# Designing a nanobody against a STAS/SEC14 domain-containing protein

The target is a STAS/SEC14 domain-containing protein from Chloroflexota, possibly just one domain of it.

Target sequence: MPVTLELIENGRVLSVTFIDPWAMSDALSLFPELERIYNAAERPIHALIDARQSKLPSSGALRARESPAFKHPMSGHMAVVGAASVVRAVAETVFRLARFQRVTFFDTYEEGLAFLRTLLAQEAEASADSQATMNS

Starting nanobody, numbered sequentially along the chain: QVQLQESGGGLVQAGGSLRLSCKASGITFSDALTTWYRQAPGKERELVALIGDDGIIETVDSVKGRFTISRDNVQNTVYLEMNNLKPEDTAVYYCNAQGQFSTDDYWGQGTQVTVSS

Folding the sequences together gives this model.
Amino acid sequence: MPVTLELIENGRVLSVTFIDPWAMSDALSLFPELERIYNAAERPIHALIDARQSKLPSSGALRARESPAFKHPMSGHMAVVGAASVVRAVAETVFRLARFQRVTFFDTYEEGLAFLRTLLAQEAEASADSQATMNS
Amino acid sequence: QVQLQESGGGLVQAGGSLRLSCKASGITFSDALTTWYRQAPGKERELVALIGDDGIIETVDSVKGRFTISRDNVQNTVYLEMNNLKPEDTAVYYCNAQGQFSTDDYWGQGTQVTVSS
């Protein structure tokens, strides 16, 4: 339970919360469920990584680069909230090694969630425009 | 075979300095994330400082300004220079490294730092 996963925003945002103490195995154990969620997705699913109560695991942090959140075609943007500077430095290394660029860091949970909601609104507008064009 | 060997620990008075070294064989630090951890008796292991393969450095707030991590790529050695040491810095200090192409990370045996008041 030190790393938990919840779908929010009507299934469009994966919220992952890290609470100390946690081990890399806790995060890795979520990968099969992440893959199932992405496999069932019809639209990109964004991620909200809540690091406000997190320090790094004691070892193995670079194994995070194996996450479906970086590689799956249905993964969207990642908002990381509340990361301490050392956590951010390691996360940036993981993102670079995973060649994952769709990430933004925020100081607060509210800023990160608002950003993701902006993306969802833009996607709905684009979808409505496409549907209107096809119907015309 | 990957081996990490820490050295440079010892007994020092408060306000003193030590430089820890971590020498590697079987892994190249310029291709690894290298981290110094410490563990005091009865406490959980905690991160102190890190240096990425790209040379990016971070240090935790409790030691920022007093501890400096660095790397010598020719000698394949990572250092932790510790200045203005305090009794609360007393711990076993461990070097940890994880290579870009490895699923495993590696630990040294640790070196004891004892800061007397």

Every structure and binding effect described here is a computer prediction rather than a measurement.

## Step 1

Is mutating the binder's glycine 99 to isoleucine predicted to be good or bad for binding?

Bad. Gly99, in CDR3, only grazes target Leu62, and with isoleucine no reliable binding pose emerges. The loop may need glycine's small size or flexibility.

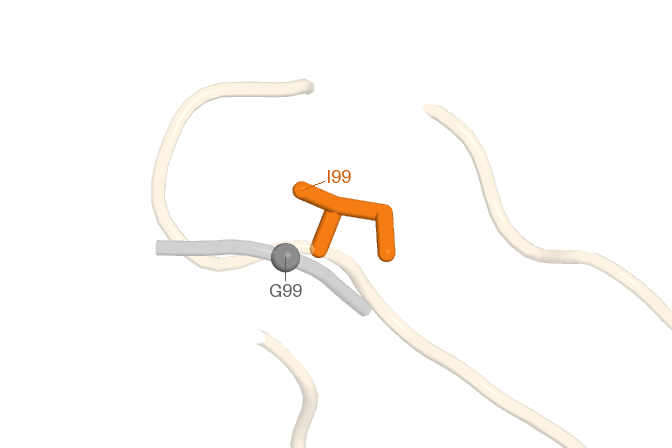
Glycine 99 to isoleucine, with no target residue near enough to draw; close-ups show old side chains gray, new ones orange and target residues blue. Here and below, any dashes link polar atoms that lie close in one sampled model; the description keeps to bonds found in a majority of the models.

## Step 2

Does mutating aspartate 105 to serine gain or lose predicted affinity against the best design so far?

It loses a great deal. Asp105, in CDR3, rests against target Ser59 and hydrogen-bonds to the Gly60 backbone. Serine leaves the pose uncertain, perhaps because a short, neutral hydroxyl cannot replace the carboxylate.

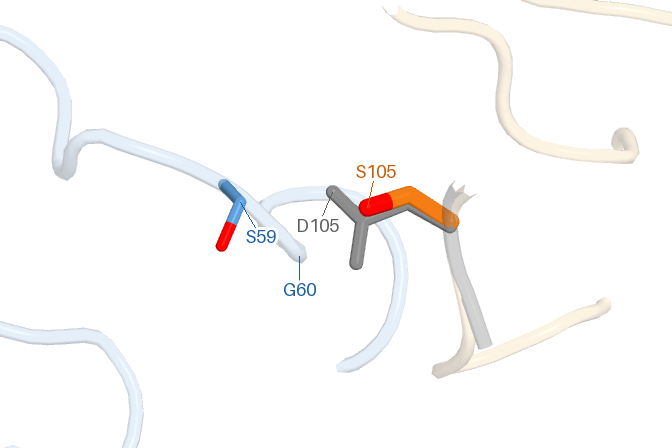
Aspartate 105 to serine, overlaid on the earlier pose beside target Ser59 and Gly60.

## Step 3

Is predicted binding better after glutamine 98 to tyrosine, or not?

No, it is worse. Gln98, in CDR3, lies against target Gly60 and Leu62 and hydrogen-bonds to the backbone of Ala61 and Leu62. Tyrosine yields no dependable pose; its ring probably cannot mimic the slender amide.

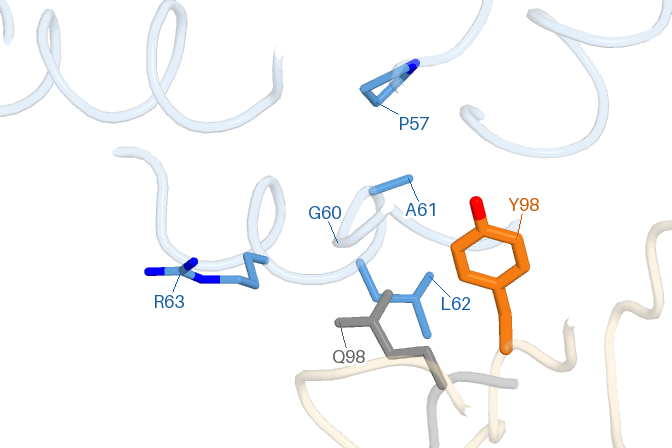
Glutamine 98 to tyrosine, near target Pro57 and Gly60 to Arg63.

## Step 4

What is the predicted verdict on glutamine 98 to lysine?

Strongly detrimental, with no convincing pose. Glutamine can both donate and accept hydrogen bonds along the target backbone. Lysine only donates, and brings positive charge near target Arg63, either of which could explain the loss.

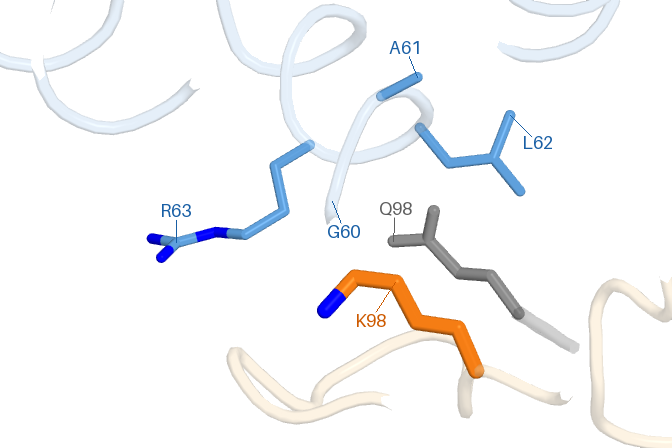
Glutamine 98 to lysine, near target Gly60 to Arg63.

## Step 5

What happens to predicted binding with threonine 59 to asparagine plus glutamine 98 to leucine?

It weakens, and the pose becomes unreliable. The binder's Thr59, in CDR2, only brushes target Ser85 and Val86, whereas leucine removes Gln98's hydrogen-bonding amide. That loss is the likelier cause, though neither mutation is tested alone.

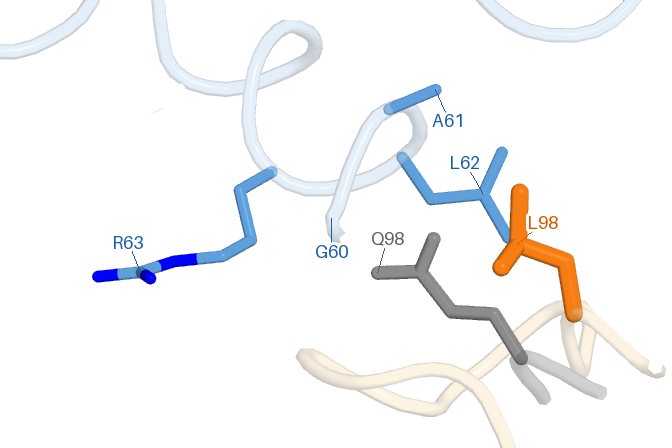
Glutamine 98 to leucine, near target Gly60 to Arg63.

## Step 6

Is glycine 99 to asparagine good or bad for predicted binding?

Bad. The glancing contact with target Leu62 again gives way to an uncertain pose. Polar and hydrophobic replacements both fare worse, suggesting that this position depends on glycine's compactness or backbone freedom.

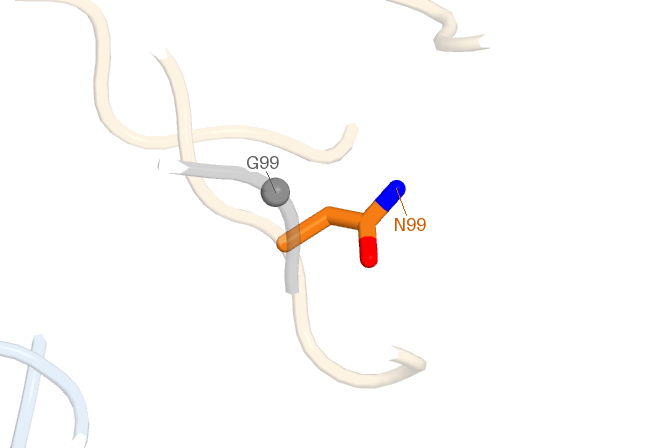
Glycine 99 to asparagine, with no target residue near enough to draw.

## Step 7

Does isoleucine 56 to arginine gain or lose predicted affinity?

It gains. Ile56, in CDR2, has no lasting contact, but arginine lies against target Ala89 and forms a salt bridge with Glu92, so reach and complementary charge probably help. Elsewhere, binder Ser102 gains a backbone hydrogen bond to target Arg65, while Gln98 loses its bond to target Ala61. This becomes the best design so far.

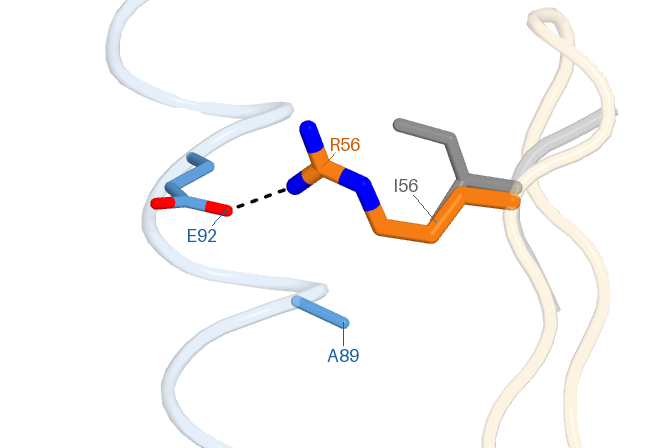
Isoleucine 56 to arginine, beside target Ala89 and Glu92.

## Step 8

Is predicted binding better after the binder's new arginine 56 is mutated to leucine?

No, it is worse. Leucine still touches target Ala89 but cannot pair with Glu92, which points to the salt bridge as arginine's main contribution. Arg56 stays.

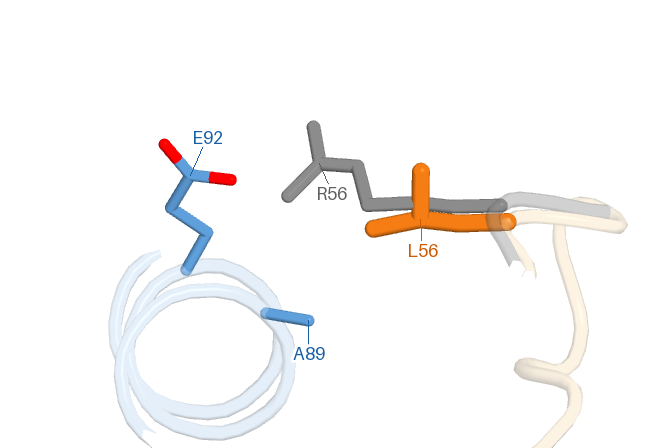
Arginine 56 to leucine, beside target Ala89 and Glu92.

## Step 9

What is the predicted verdict on aspartate 104 to tyrosine?

Strongly detrimental. Neither residue holds a steady target contact from this CDR3 position, so the contacts do not explain the drop. Aspartate might support the loop's shape or complement the charge of nearby target Arg63.

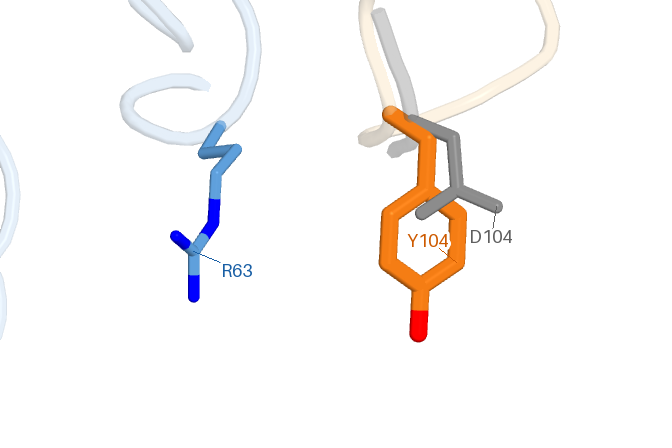
Aspartate 104 to tyrosine, near target Arg63.

## Step 10

What happens to predicted binding with aspartate 105 to phenylalanine?

It gets much weaker. In the best design so far, Asp105 only lightly touches target Ser59 and Gly60, yet phenylalanine leaves no trustworthy pose. A large, nonpolar ring seems a poor substitute beside this target loop.

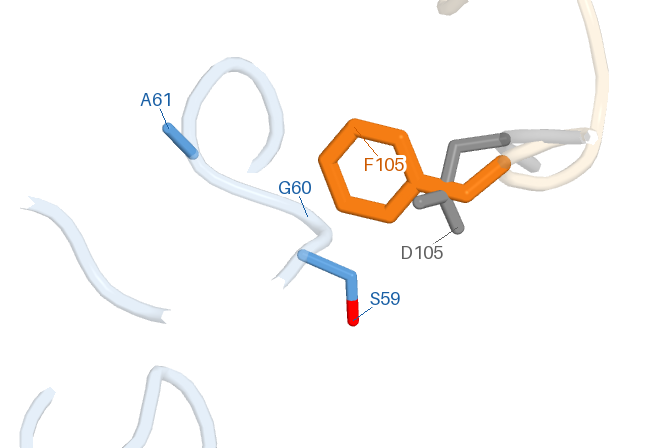
Aspartate 105 to phenylalanine, overlaid on the earlier pose beside target Ser59, Gly60 and Ala61.

## Step 11

Is aspartate 105 to threonine good or bad for predicted binding?

Very bad, and again the pose is uncertain. Threonine is polar and close to aspartate in size. Taken with serine and phenylalanine, it suggests that the carboxylate itself matters, however light its contact with target Ser59 and Gly60.

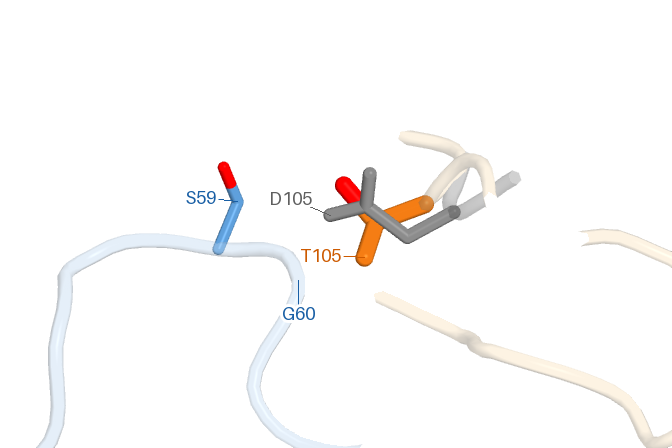
Aspartate 105 to threonine, overlaid on the earlier pose beside target Ser59 and Gly60.

## Step 12

Do leucine 33 to isoleucine and glycine 52 to leucine together gain or lose predicted affinity?

They gain. In CDR1, Ile33 keeps the contact with target Leu62 and trades Val90 for Thr93. In CDR2, Leu52 reaches target Ala89, where glycine had no steady contact.

Binder Leu47 and Leu50 also pick up target Pro57 and Val86, respectively. Binder Gln98 gains a hydrogen bond to the target's Gly60 backbone, while Tyr37 loses one to the target's Ser58 backbone. Fuller hydrophobic packing may explain the gain, but neither mutation can be credited alone. Both are carried forward.

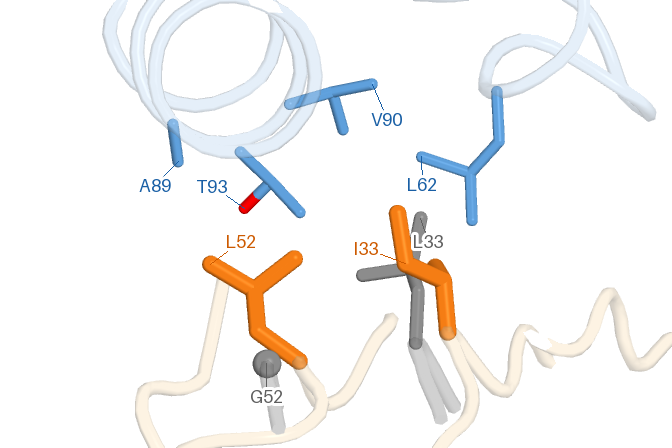
Leucine 33 to isoleucine and glycine 52 to leucine, with target Leu62, Ala89, Val90 and Thr93.

## Step 13

Is predicted binding better after glutamine 100 to asparagine, or not?

Better, yes. The shorter amide keeps this CDR3 position against target Leu97. The backbone hydrogen bond to target Arg65 passes from binder residue 100 to Phe101, suggesting that the loop settles more favorably. Asn100 joins the best design so far.

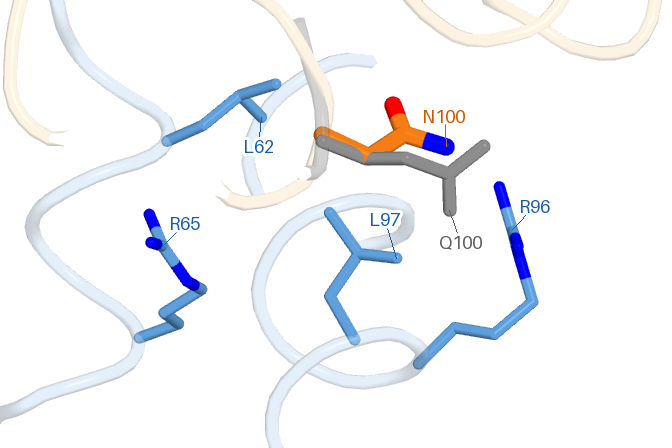
Glutamine 100 to asparagine, with target Leu62, Arg65, Arg96 and Leu97.

## Step 14

What is the predicted verdict on asparagine 100 to leucine?

Detrimental. Leucine keeps the contact with target Leu97 and restores this position's backbone bond to Arg65. However, binder Phe101 and Ser102 lose their backbone bonds to that arginine, and Thr103 leaves target Arg63. Asparagine probably positions its neighbors better, so it stays.

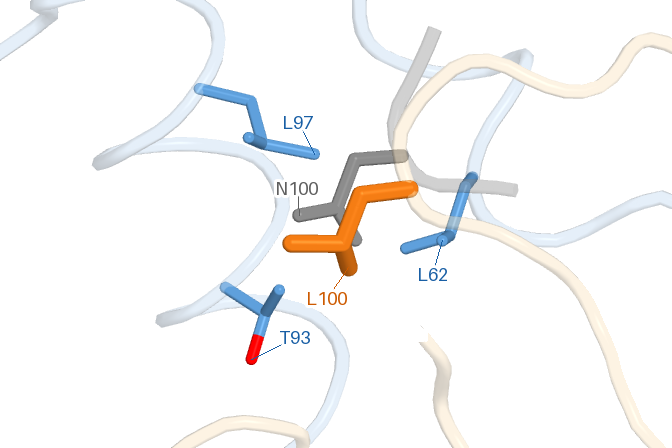
Asparagine 100 to leucine, with target Leu62, Thr93 and Leu97.

## Step 15

What happens to predicted binding with threonine 103 to serine?

It is roughly unchanged. Thr103, in CDR3, rests on target Arg63, while serine only skims Arg63, Arg65 and Glu66. Threonine's methyl group seems to add little, but with no clear gain, Thr103 is kept.

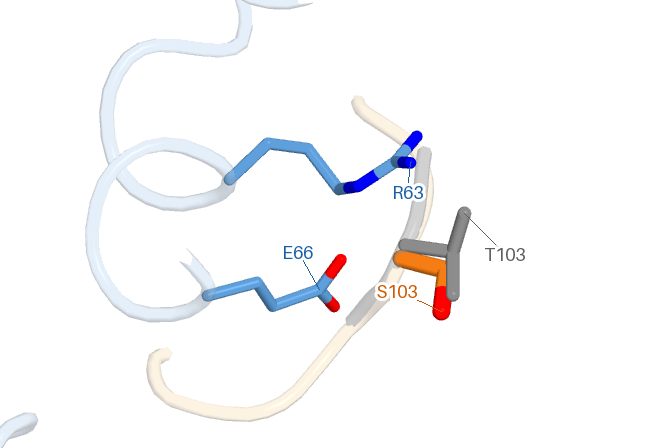
Threonine 103 to serine, near target Arg63 and Glu66.

## Step 16

Is leucine 50 to isoleucine plus arginine 56 to serine good or bad for predicted binding?

Very bad. In CDR2, Leu50's packing against target Val86 fades to faint contact with Val86 and Val90, and serine gives up the Glu92 salt bridge. Binder Phe101 also loses its backbone bond to target Arg65, and Thr103 its contact with Arg63. Step 8 implicates the salt bridge, but each mutation's share is unknown.

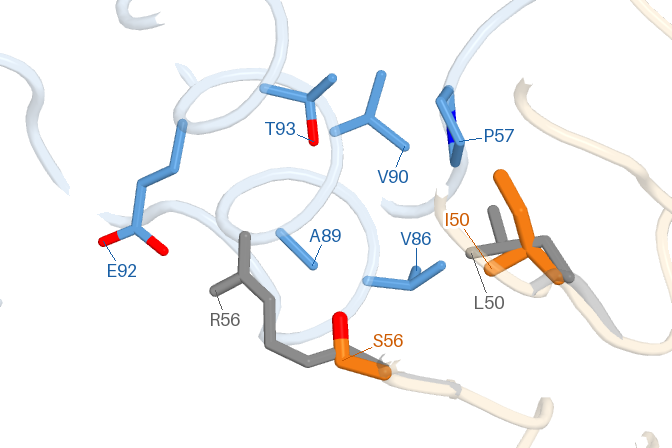
Leucine 50 to isoleucine and arginine 56 to serine, with target residues including Val86, Val90 and Glu92.

## Step 17

Does phenylalanine 101 to glutamine gain or lose predicted affinity?

Neither; it is about the same. Phe101, in CDR3, lies against target Arg65 and Leu97 and bonds to Arg65 through its backbone, whereas glutamine merely grazes Arg65. The contacts do not explain why so little changes. Phe101 is retained.

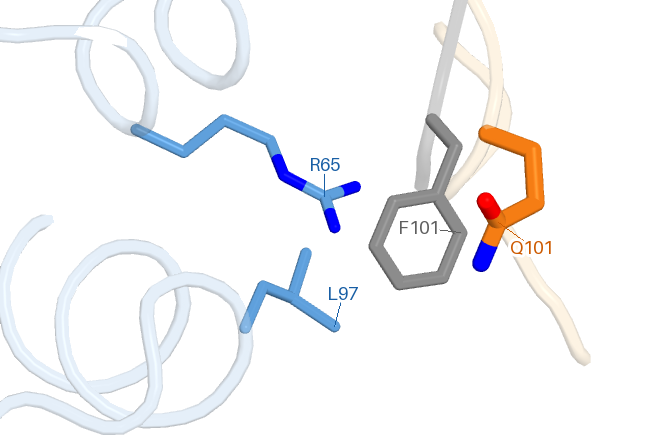
Phenylalanine 101 to glutamine, near target Arg65 and Leu97.

## What this target wants from a binder

The best design overall comes from step 13 and carries Ile33, Leu52, Arg56 and Asn100. It is predicted to bind far better than the starting nanobody, with a confidently modelled interface.

Final sequence: QVQLQESGGGLVQAGGSLRLSCKASGITFSDAITTWYRQAPGKERELVALILDDGRIETVDSVKGRFTISRDNVQNTVYLEMNNLKPEDTAVYYCNAQGNFSTDDYWGQGTQVTVSS

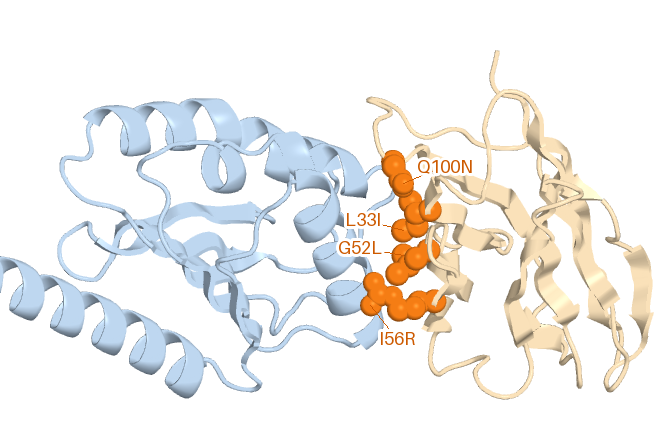
The final complex, with the target pale blue, the binder pale orange and the mutated side chains as orange spheres.

Along the target helix spanning Ser85 to Leu97, the predictions favor hydrophobic packing flanked by complementary charges. Binder Ile33, Leu50 and Leu52 cover target Val90, Val86 and Ala89, with Ile33 also reaching Leu62. Binder Arg56 pairs with target Glu92, while the untested Asp53 and Glu58 engage target Arg96 and Ser85.

Along the target stretch from Leu56 to Arg65, they favor Gln98's amide for bonding to the backbone and Asp105's carboxylate beside Ser59 and Gly60, with framework Leu47 and Trp107 adding packing. Asn100 appears to set up the binder's backbone bonds to target Arg65, while positions 101 and 103 tolerate the polar replacements tried.

The predictions argue against removing the binder's positive charge at 56, replacing Gln98, enlarging Gly99, putting leucine at 100 or swapping out either aspartate at 104 or 105, even where a residue scarcely touches the target.